A tryptophan on a loop of the target, an SMI1/KNR4 family protein from Streptomyces griseoluteus, is the landmark of this site: both helices of a 68-residue minibinder rest against its ring. All structures and changes in binding described here are computed, not measured.

Target sequence: MGPPLLEPEIRAFEISHGIELPPQYRSFVAEVGDGPAGPAHGLLPLITPRPEADDGWAVDDEWARDRLPGRLASPFPLTEPAPGRLGAAAGTLTRGTLALADAGCGMYARLVLNGPHAGEIWLLDPDWGGFTPWERDFHSWYTKWLTGVSQPSQG

Starting binder: LRELLREMKAFLDRSRDLFLEIVMEFYDTPGHSREEARAFENFPKTFKRIMGKIADLYDELKAEVERQ

Predicted structure:
């Protein structure tokens, strides 16, 4: 897990890509850390590659594609879930979203950055499940996972 | 044949919904061991391979019906 990001780092990222990060996620990377444990296989970092040398995802294709010029700022094209096998359409449909976590088997949790669904967490499965809402916001998504870990055994 | 296509589509749609429920439920639940997480990945892989073949058949049959 990288340390919490400094405000100038986050702002530089936002300016460079022409975006404003959803507030809950922005606060998380500023106050908690960049790429800590979390849902799925853990959170992908926003900025800081993991310093550990066991970084099999140092150049993740989804992470790298998100950082191509203009992609994060592009309007998110969906108002409703995209069903089924997306194929090449996945590249177009993921514009305006940021990969948060690798869910294995080509699936990703993605954060919607703009439009009426801004702030929502969607599950991307280009092979079968399509691209569909998962949780209403970053806090709900992360705390649902965290609550299961920290929930007292009292019923 | 139209009835068969309708039933196949309904099955594929329901199977997709069930698939998403299972995947999201698994990842919404923390505490899985590394071994459990890797074993779980076999389910999406196998499911998509098998259901993909059924979806391919549906697409072929639908296209044939539409050509007639």

That tryptophan is Trp128. The binder's first helix runs from it across the target's Met107 and Leu123 to Trp134, while the second passes His41, Cys105, Asp125, Asp127 and Arg85 of the target. Each step mutates the best design so far and is compared with it. Mutations come in pairs, so their individual effects are hard to separate.

Computationally, the binder carrying Arg16 to Ala and Phe19 to Gln binds far worse than the starting design. No reliable pose emerges. Arg16 normally lies against target Pro83 and hydrogen bonds to the Gly129 backbone, while Phe19 covers target Met107, Trp128 and Gly129. A methyl group and a polar amide probably cannot replace that coverage.

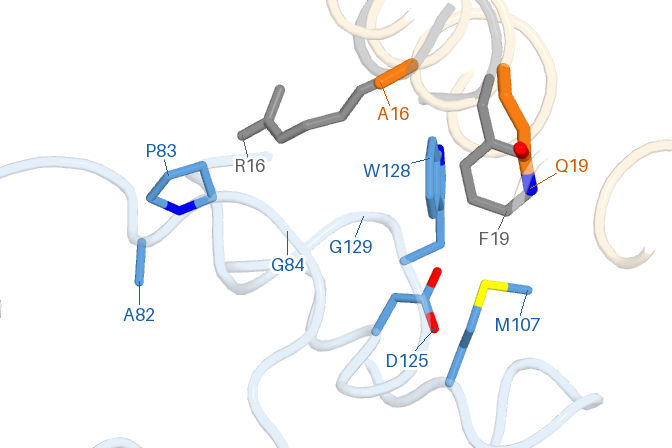
Arg16 to Ala and Phe19 to Gln, overlaid on the earlier pose near target Pro83, Met107 and Trp128, with old side chains gray, new ones orange and target residues blue. Dashes in these pictures mark polar contacts in a single prediction; a bond that most other predictions lack is treated as absent in the text.

The Met24 to Val, Asp56 to Tyr variant is one to drop, with weaker predicted binding. Its placement is uncertain, but valine may be too short to reach target Leu123 and Trp134 as methionine does. Tyrosine also lacks the charge for Asp56's salt bridge to target Arg85.

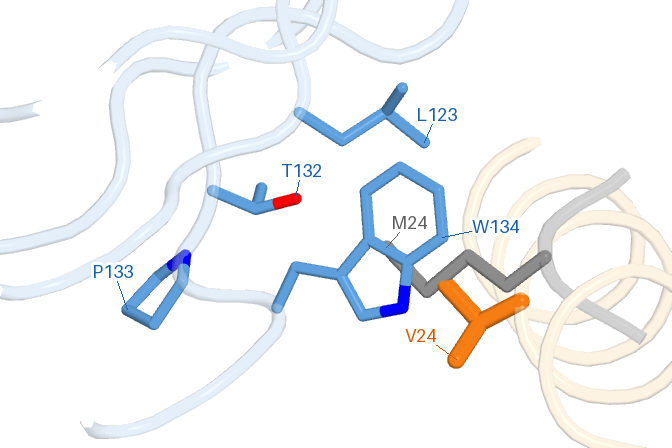
Met24 to Val beside target Leu123 and Trp134.

Let's talk about Arg16 to Tyr with Pro30 to Ala. The pair badly hurts predicted binding. Without a trustworthy pose, we only know what is at stake: Arg16's hydrogen bond to target Gly129, and the fit of Pro30 against target Trp145, Gly148 and Val149. Alanine may also loosen the binder's loop.

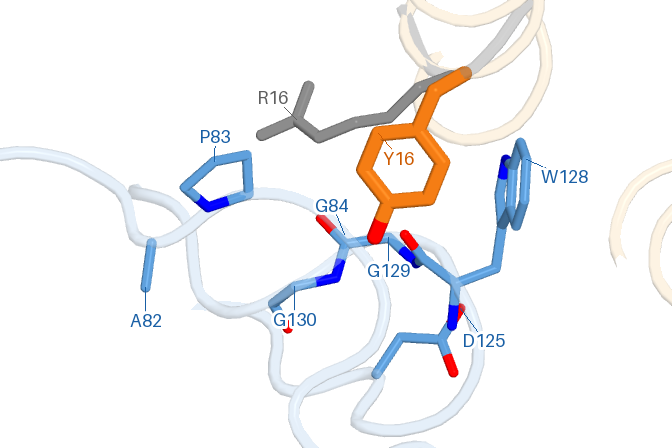
Arg16 to Tyr, overlaid on the earlier pose near target Pro83, Trp128 and Gly129.

When Met24 to Phe and Tyr27 to Met are applied, binding should weaken. Phe24 keeps target Leu123 and Trp134 and adds Thr132. Met27, however, holds only target Trp134, giving up tyrosine's contact with Ala40 and its hydrogen bond to the Ala103 backbone. The binder's Pro30 also leaves target Trp145, so the losses plausibly outweigh the gain.

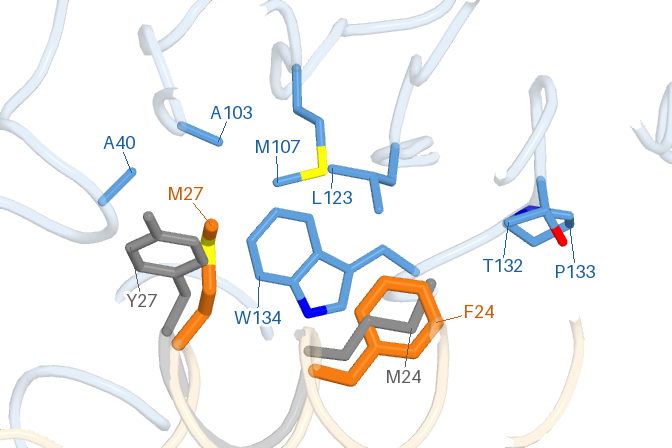
Met24 to Phe and Tyr27 to Met among target Ala40, Ala103, Leu123 and Trp134.

In the model, Met24 to Tyr with Pro30 to Tyr compares unfavorably with the starting design. Tyr24 adds hydrogen bonds to target Thr132 and the Pro133 backbone, and the binder's His32 picks up target Trp145. But Tyr30 finds no stable contact, and the binder's Leu20 loses target Thr132. New hydrogen bonds may not repay disturbed packing.

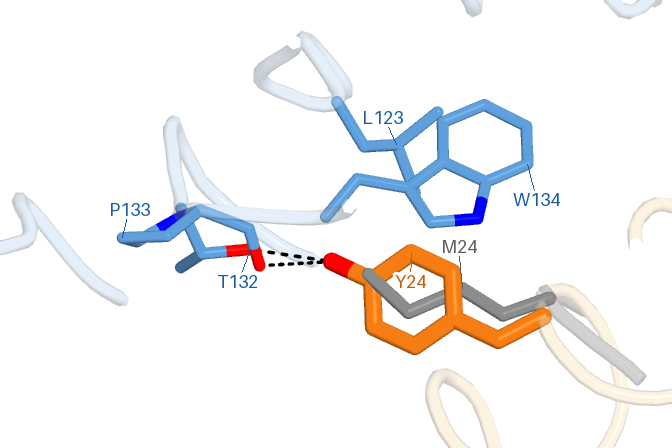
Met24 to Tyr beside target Leu123, Thr132, Pro133 and Trp134.

The Val23 to Phe, Tyr27 to Trp variant is predicted to bind worse. Phe23 reaches beyond target Met107 to Ala103 and Leu123. Trp27 keeps target Ala40 and Trp134 but loses the hydrogen bond to Ala103, and the binder's Pro30 slips off target Trp145. Enlarging both neighbors may crowd this stretch.

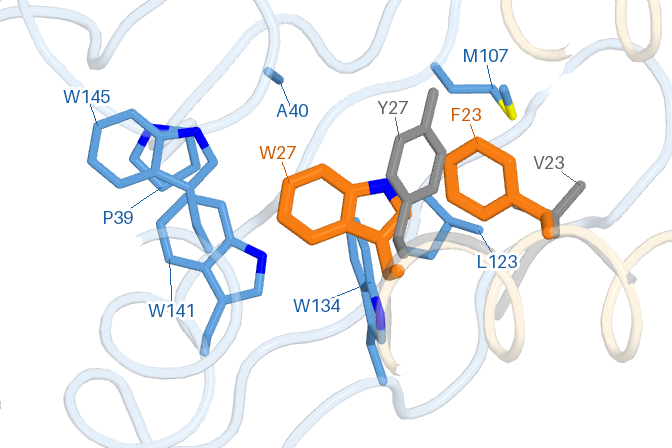
Val23 to Phe and Tyr27 to Trp near target Ala40, Met107 and Trp134, with the old binder overlaid on the new pose.

Now take Leu12 to Val with Glu41 to Asn. Predicted binding suffers greatly, and no dependable pose remains. Leu12 normally touches target Trp128, while Glu41 hydrogen bonds to target His41 and lies against Cys105. Both replacements are shorter, and asparagine removes a charge, so reach or electrostatics could be responsible.

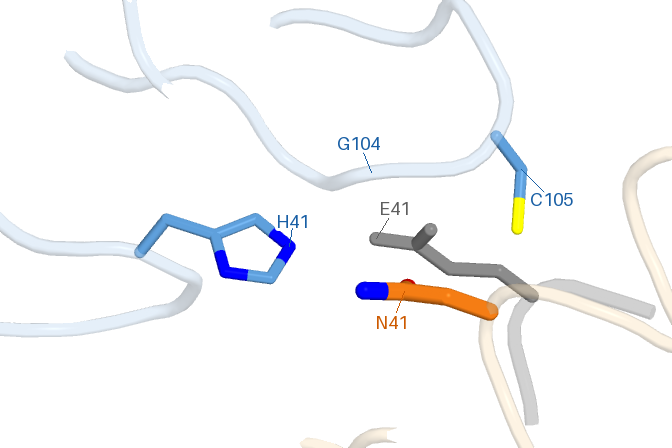
Glu41 to Asn beside target His41, Gly104 and Cys105.

With Tyr27 to His and Asp28 to Ser, binding should strengthen, making this the best design so far. The smaller His27 ring preserves tyrosine's contacts with target Ala40, Ala103 and Trp134, hydrogen bond included. Ser28 still hydrogen bonds to target Trp134. It gives up the salt bridge to target Lys144 but removes a negative charge near Glu135, which may be a worthwhile trade. The binder's Val23 also gains target Leu123.

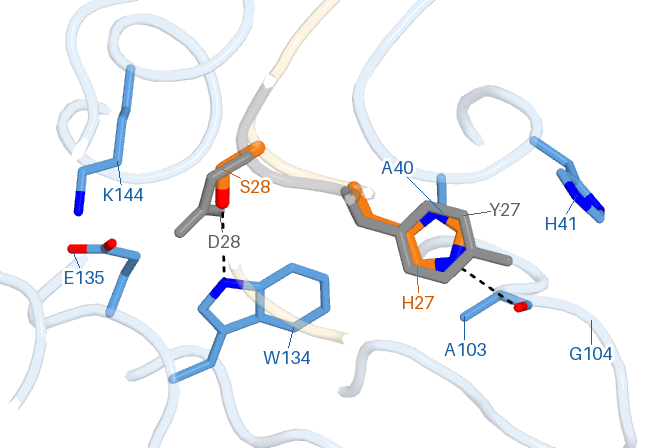
Tyr27 to His and Asp28 to Ser near target Ala103, Trp134, Glu135 and Lys144.

Computationally, adding Ala37 to Ile and Pro44 to Tyr improves binding, and both mutations carry forward. Ile37 just brushes target His41, where alanine has no lasting contact. Tyr44 covers target Cys105 and Met107, as proline does. The binder's Glu41 regains its contacts with target His41 and Cys105, so the benefit may be partly indirect.

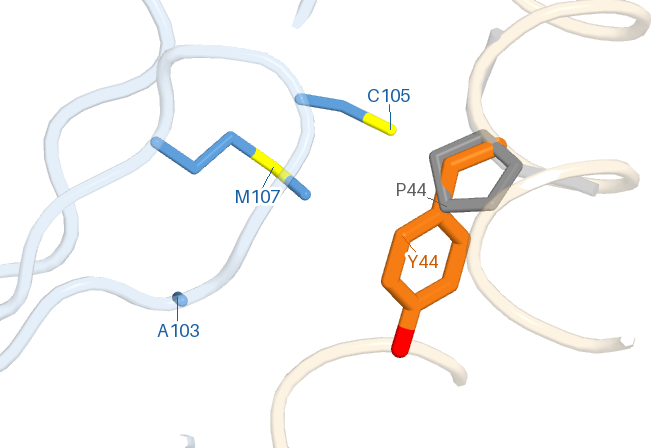
Pro44 to Tyr beside target Ala103, Cys105 and Met107.

The Val23 to Ala, Asp59 to Asn variant is a drop, expected to bind far worse. Ala23 loses target Leu123 and hardly reaches Met107, while neutral Asn59 forfeits the salt bridge to target Arg85. The binder's Phe19 also loses target Trp128. Weakening these distant supports together probably loosens the whole interface.

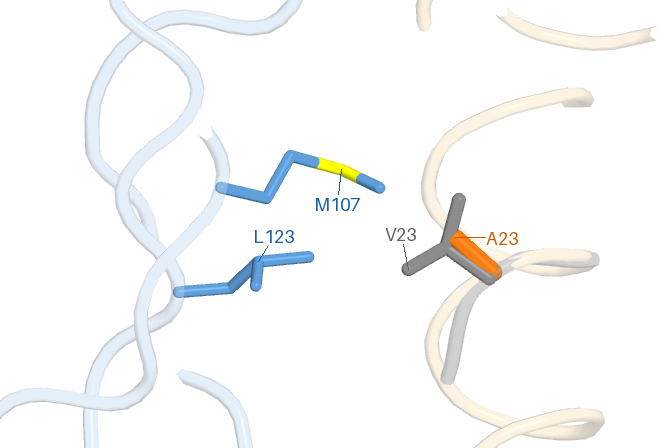
Val23 to Ala beside target Met107 and Leu123.

Let's look at Ser28 to Thr with Tyr44 to Glu. They sharply reduce predicted binding. Thr28 leans on target Trp134 instead of Lys144. Glu44 still touches target Cys105 and Met107, but puts a carboxylate on a largely nonpolar patch near Asp125, a likely penalty. The binder's Val23 and Glu41 lose some packing too.

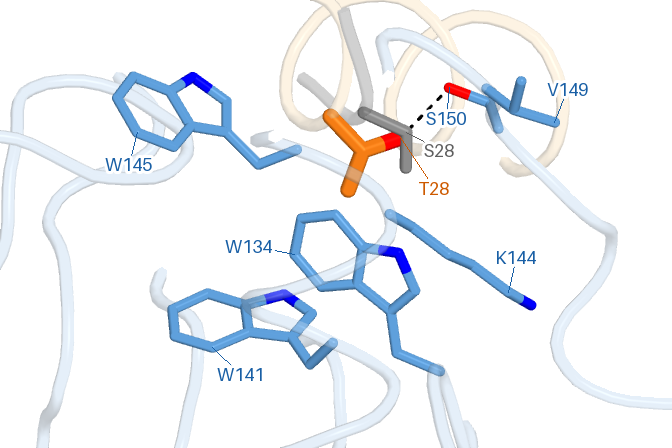
Ser28 to Thr near target Trp134, Lys144 and Trp145.

When Glu41 to Asp and Tyr44 to Pro are applied, binding should strengthen, and this becomes the best design so far. Asp41 keeps the charge, the hydrogen bond to target His41 and the contact with Cys105. The restored Pro44 covers target Cys105 and Met107, and the binder's Ile37 settles against target His41. A snugger fit there may help, though the contacts explain little: the binder's His27 actually loses its hydrogen bond to target Ala103.

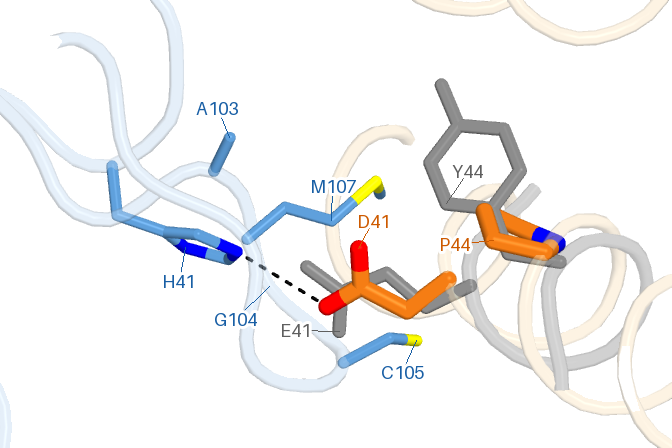
Glu41 to Asp and Tyr44 to Pro near target His41, Cys105 and Met107.

The binder carrying Pro30 to Arg and Ala55 to Leu computes as weaker than the best design so far. Arg30 adds hydrogen bonds to the target backbone at Trp145, Leu146 and Gly148. Leu55, though, meets target Arg85 instead of Trp128, while the binder's Leu12 loses target Trp128 and Asp59 loses its salt bridge. The extra bulk may pry that end away.

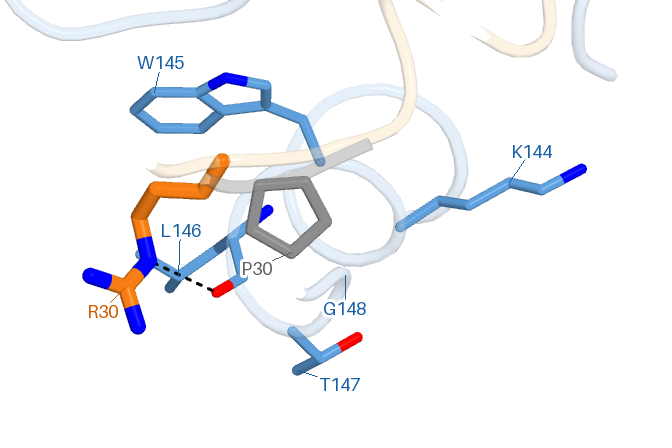
Pro30 to Arg beside target Trp145, Leu146 and Gly148.

The Lys48 to Ala, Gly52 to Thr variant is predicted to bind far worse. Lys48 forms salt bridges to target Asp125 and Asp127, hydrogen bonds to the Cys105 backbone and lies along Trp128. Alanine keeps only a contact with target Cys105. Thr52 loses glycine's backbone hydrogen bond to target Arg85. The binder adopts a different pose, plausibly because these anchors are gone.

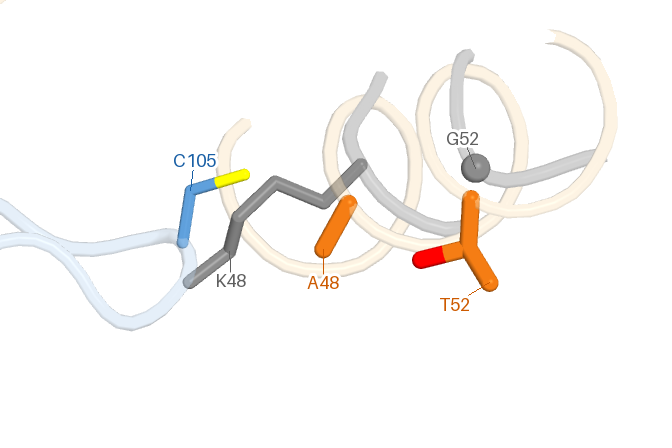
Lys48 to Ala and Gly52 to Thr with target Cys105, the old binder overlaid on the new pose.

Consider Phe19 to Arg with Ile37 to Lys. They hurt predicted binding severely and leave no reliable pose. Phe19 sits against target Met107 and Trp128, and Ile37 against target Ala40 and His41. Putting charged groups into these packed positions probably costs too much lost hydration.

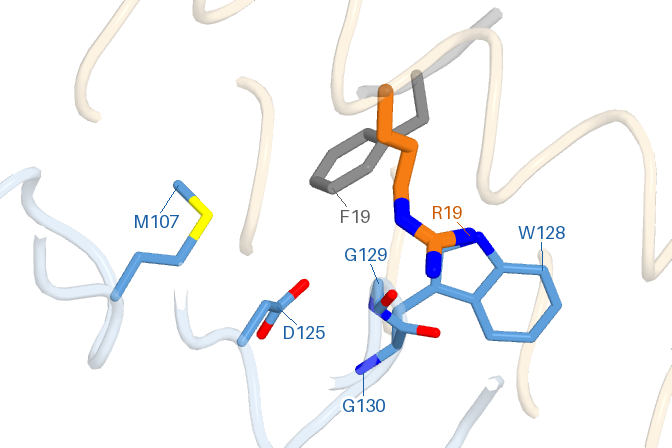
Phe19 to Arg, overlaid on the earlier pose near target Met107, Trp128 and Gly129.

With Leu12 to Val and Pro30 to Tyr, binding should weaken. Val12 still touches target Trp128. Tyr30 keeps proline's packing on target Trp145 and Leu146 and adds backbone hydrogen bonds to Trp145 and Gly148. These contacts don't explain the decline, though losing proline's rigidity might.

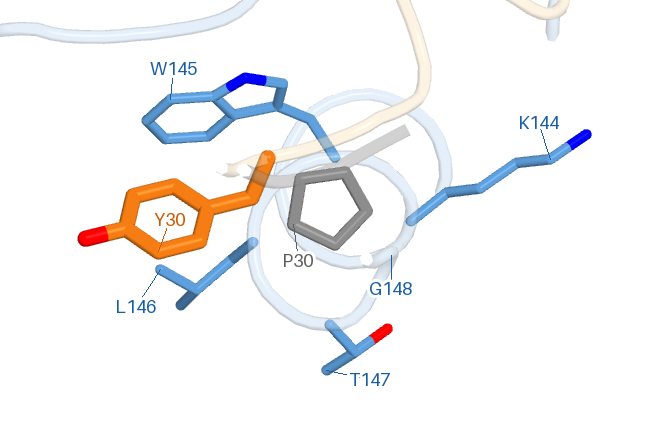
Pro30 to Tyr beside target Trp145, Leu146 and Gly148.

The best design overall carries Tyr27 to His, Asp28 to Ser, Ala37 to Ile and Glu41 to Asp, with Pro44 back in place. It has a confidently modelled interface and is predicted to bind far better than the start.

Final binder: LRELLREMKAFLDRSRDLFLEIVMEFHSTPGHSREEIRAFDNFPKTFKRIMGKIADLYDELKAEVERQ

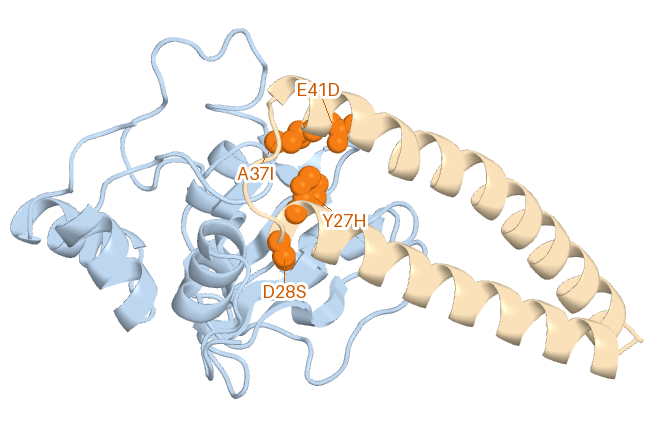
The final complex, with the target pale blue, the binder pale orange and side chains that differ from the start as orange spheres.

So what does this target want? The predictions favor nonpolar cover for its Trp128, supplied by the binder's Leu12, Phe19, Phe47, Met51 and a small Ala55, with Arg16 lying along the same target loop. The binder's Val23 and Met24 provide medium-sized hydrophobic groups for target Met107, Leu123 and Trp134. Next to them, the preferred binder combination is a compact ring at 27, a small neutral hydrogen bonder at 28 and proline at 30.

On the second helix, the predictions favor Ile37 and a short acid at 41 against target His41, and an uncharged residue at 44. They also favor matching charges: Lys48 for target Asp125 and Asp127, and Asp56 and Asp59 for target Arg85, with Gly52 leaving room nearby. Bearing in mind that every mutation has a partner, the things to avoid are polar replacements for Phe19, shrinking or overfilling binder positions 23 and 24, charge at 44, removing those salt bridges, and trading Pro30 for extra hydrogen bonds.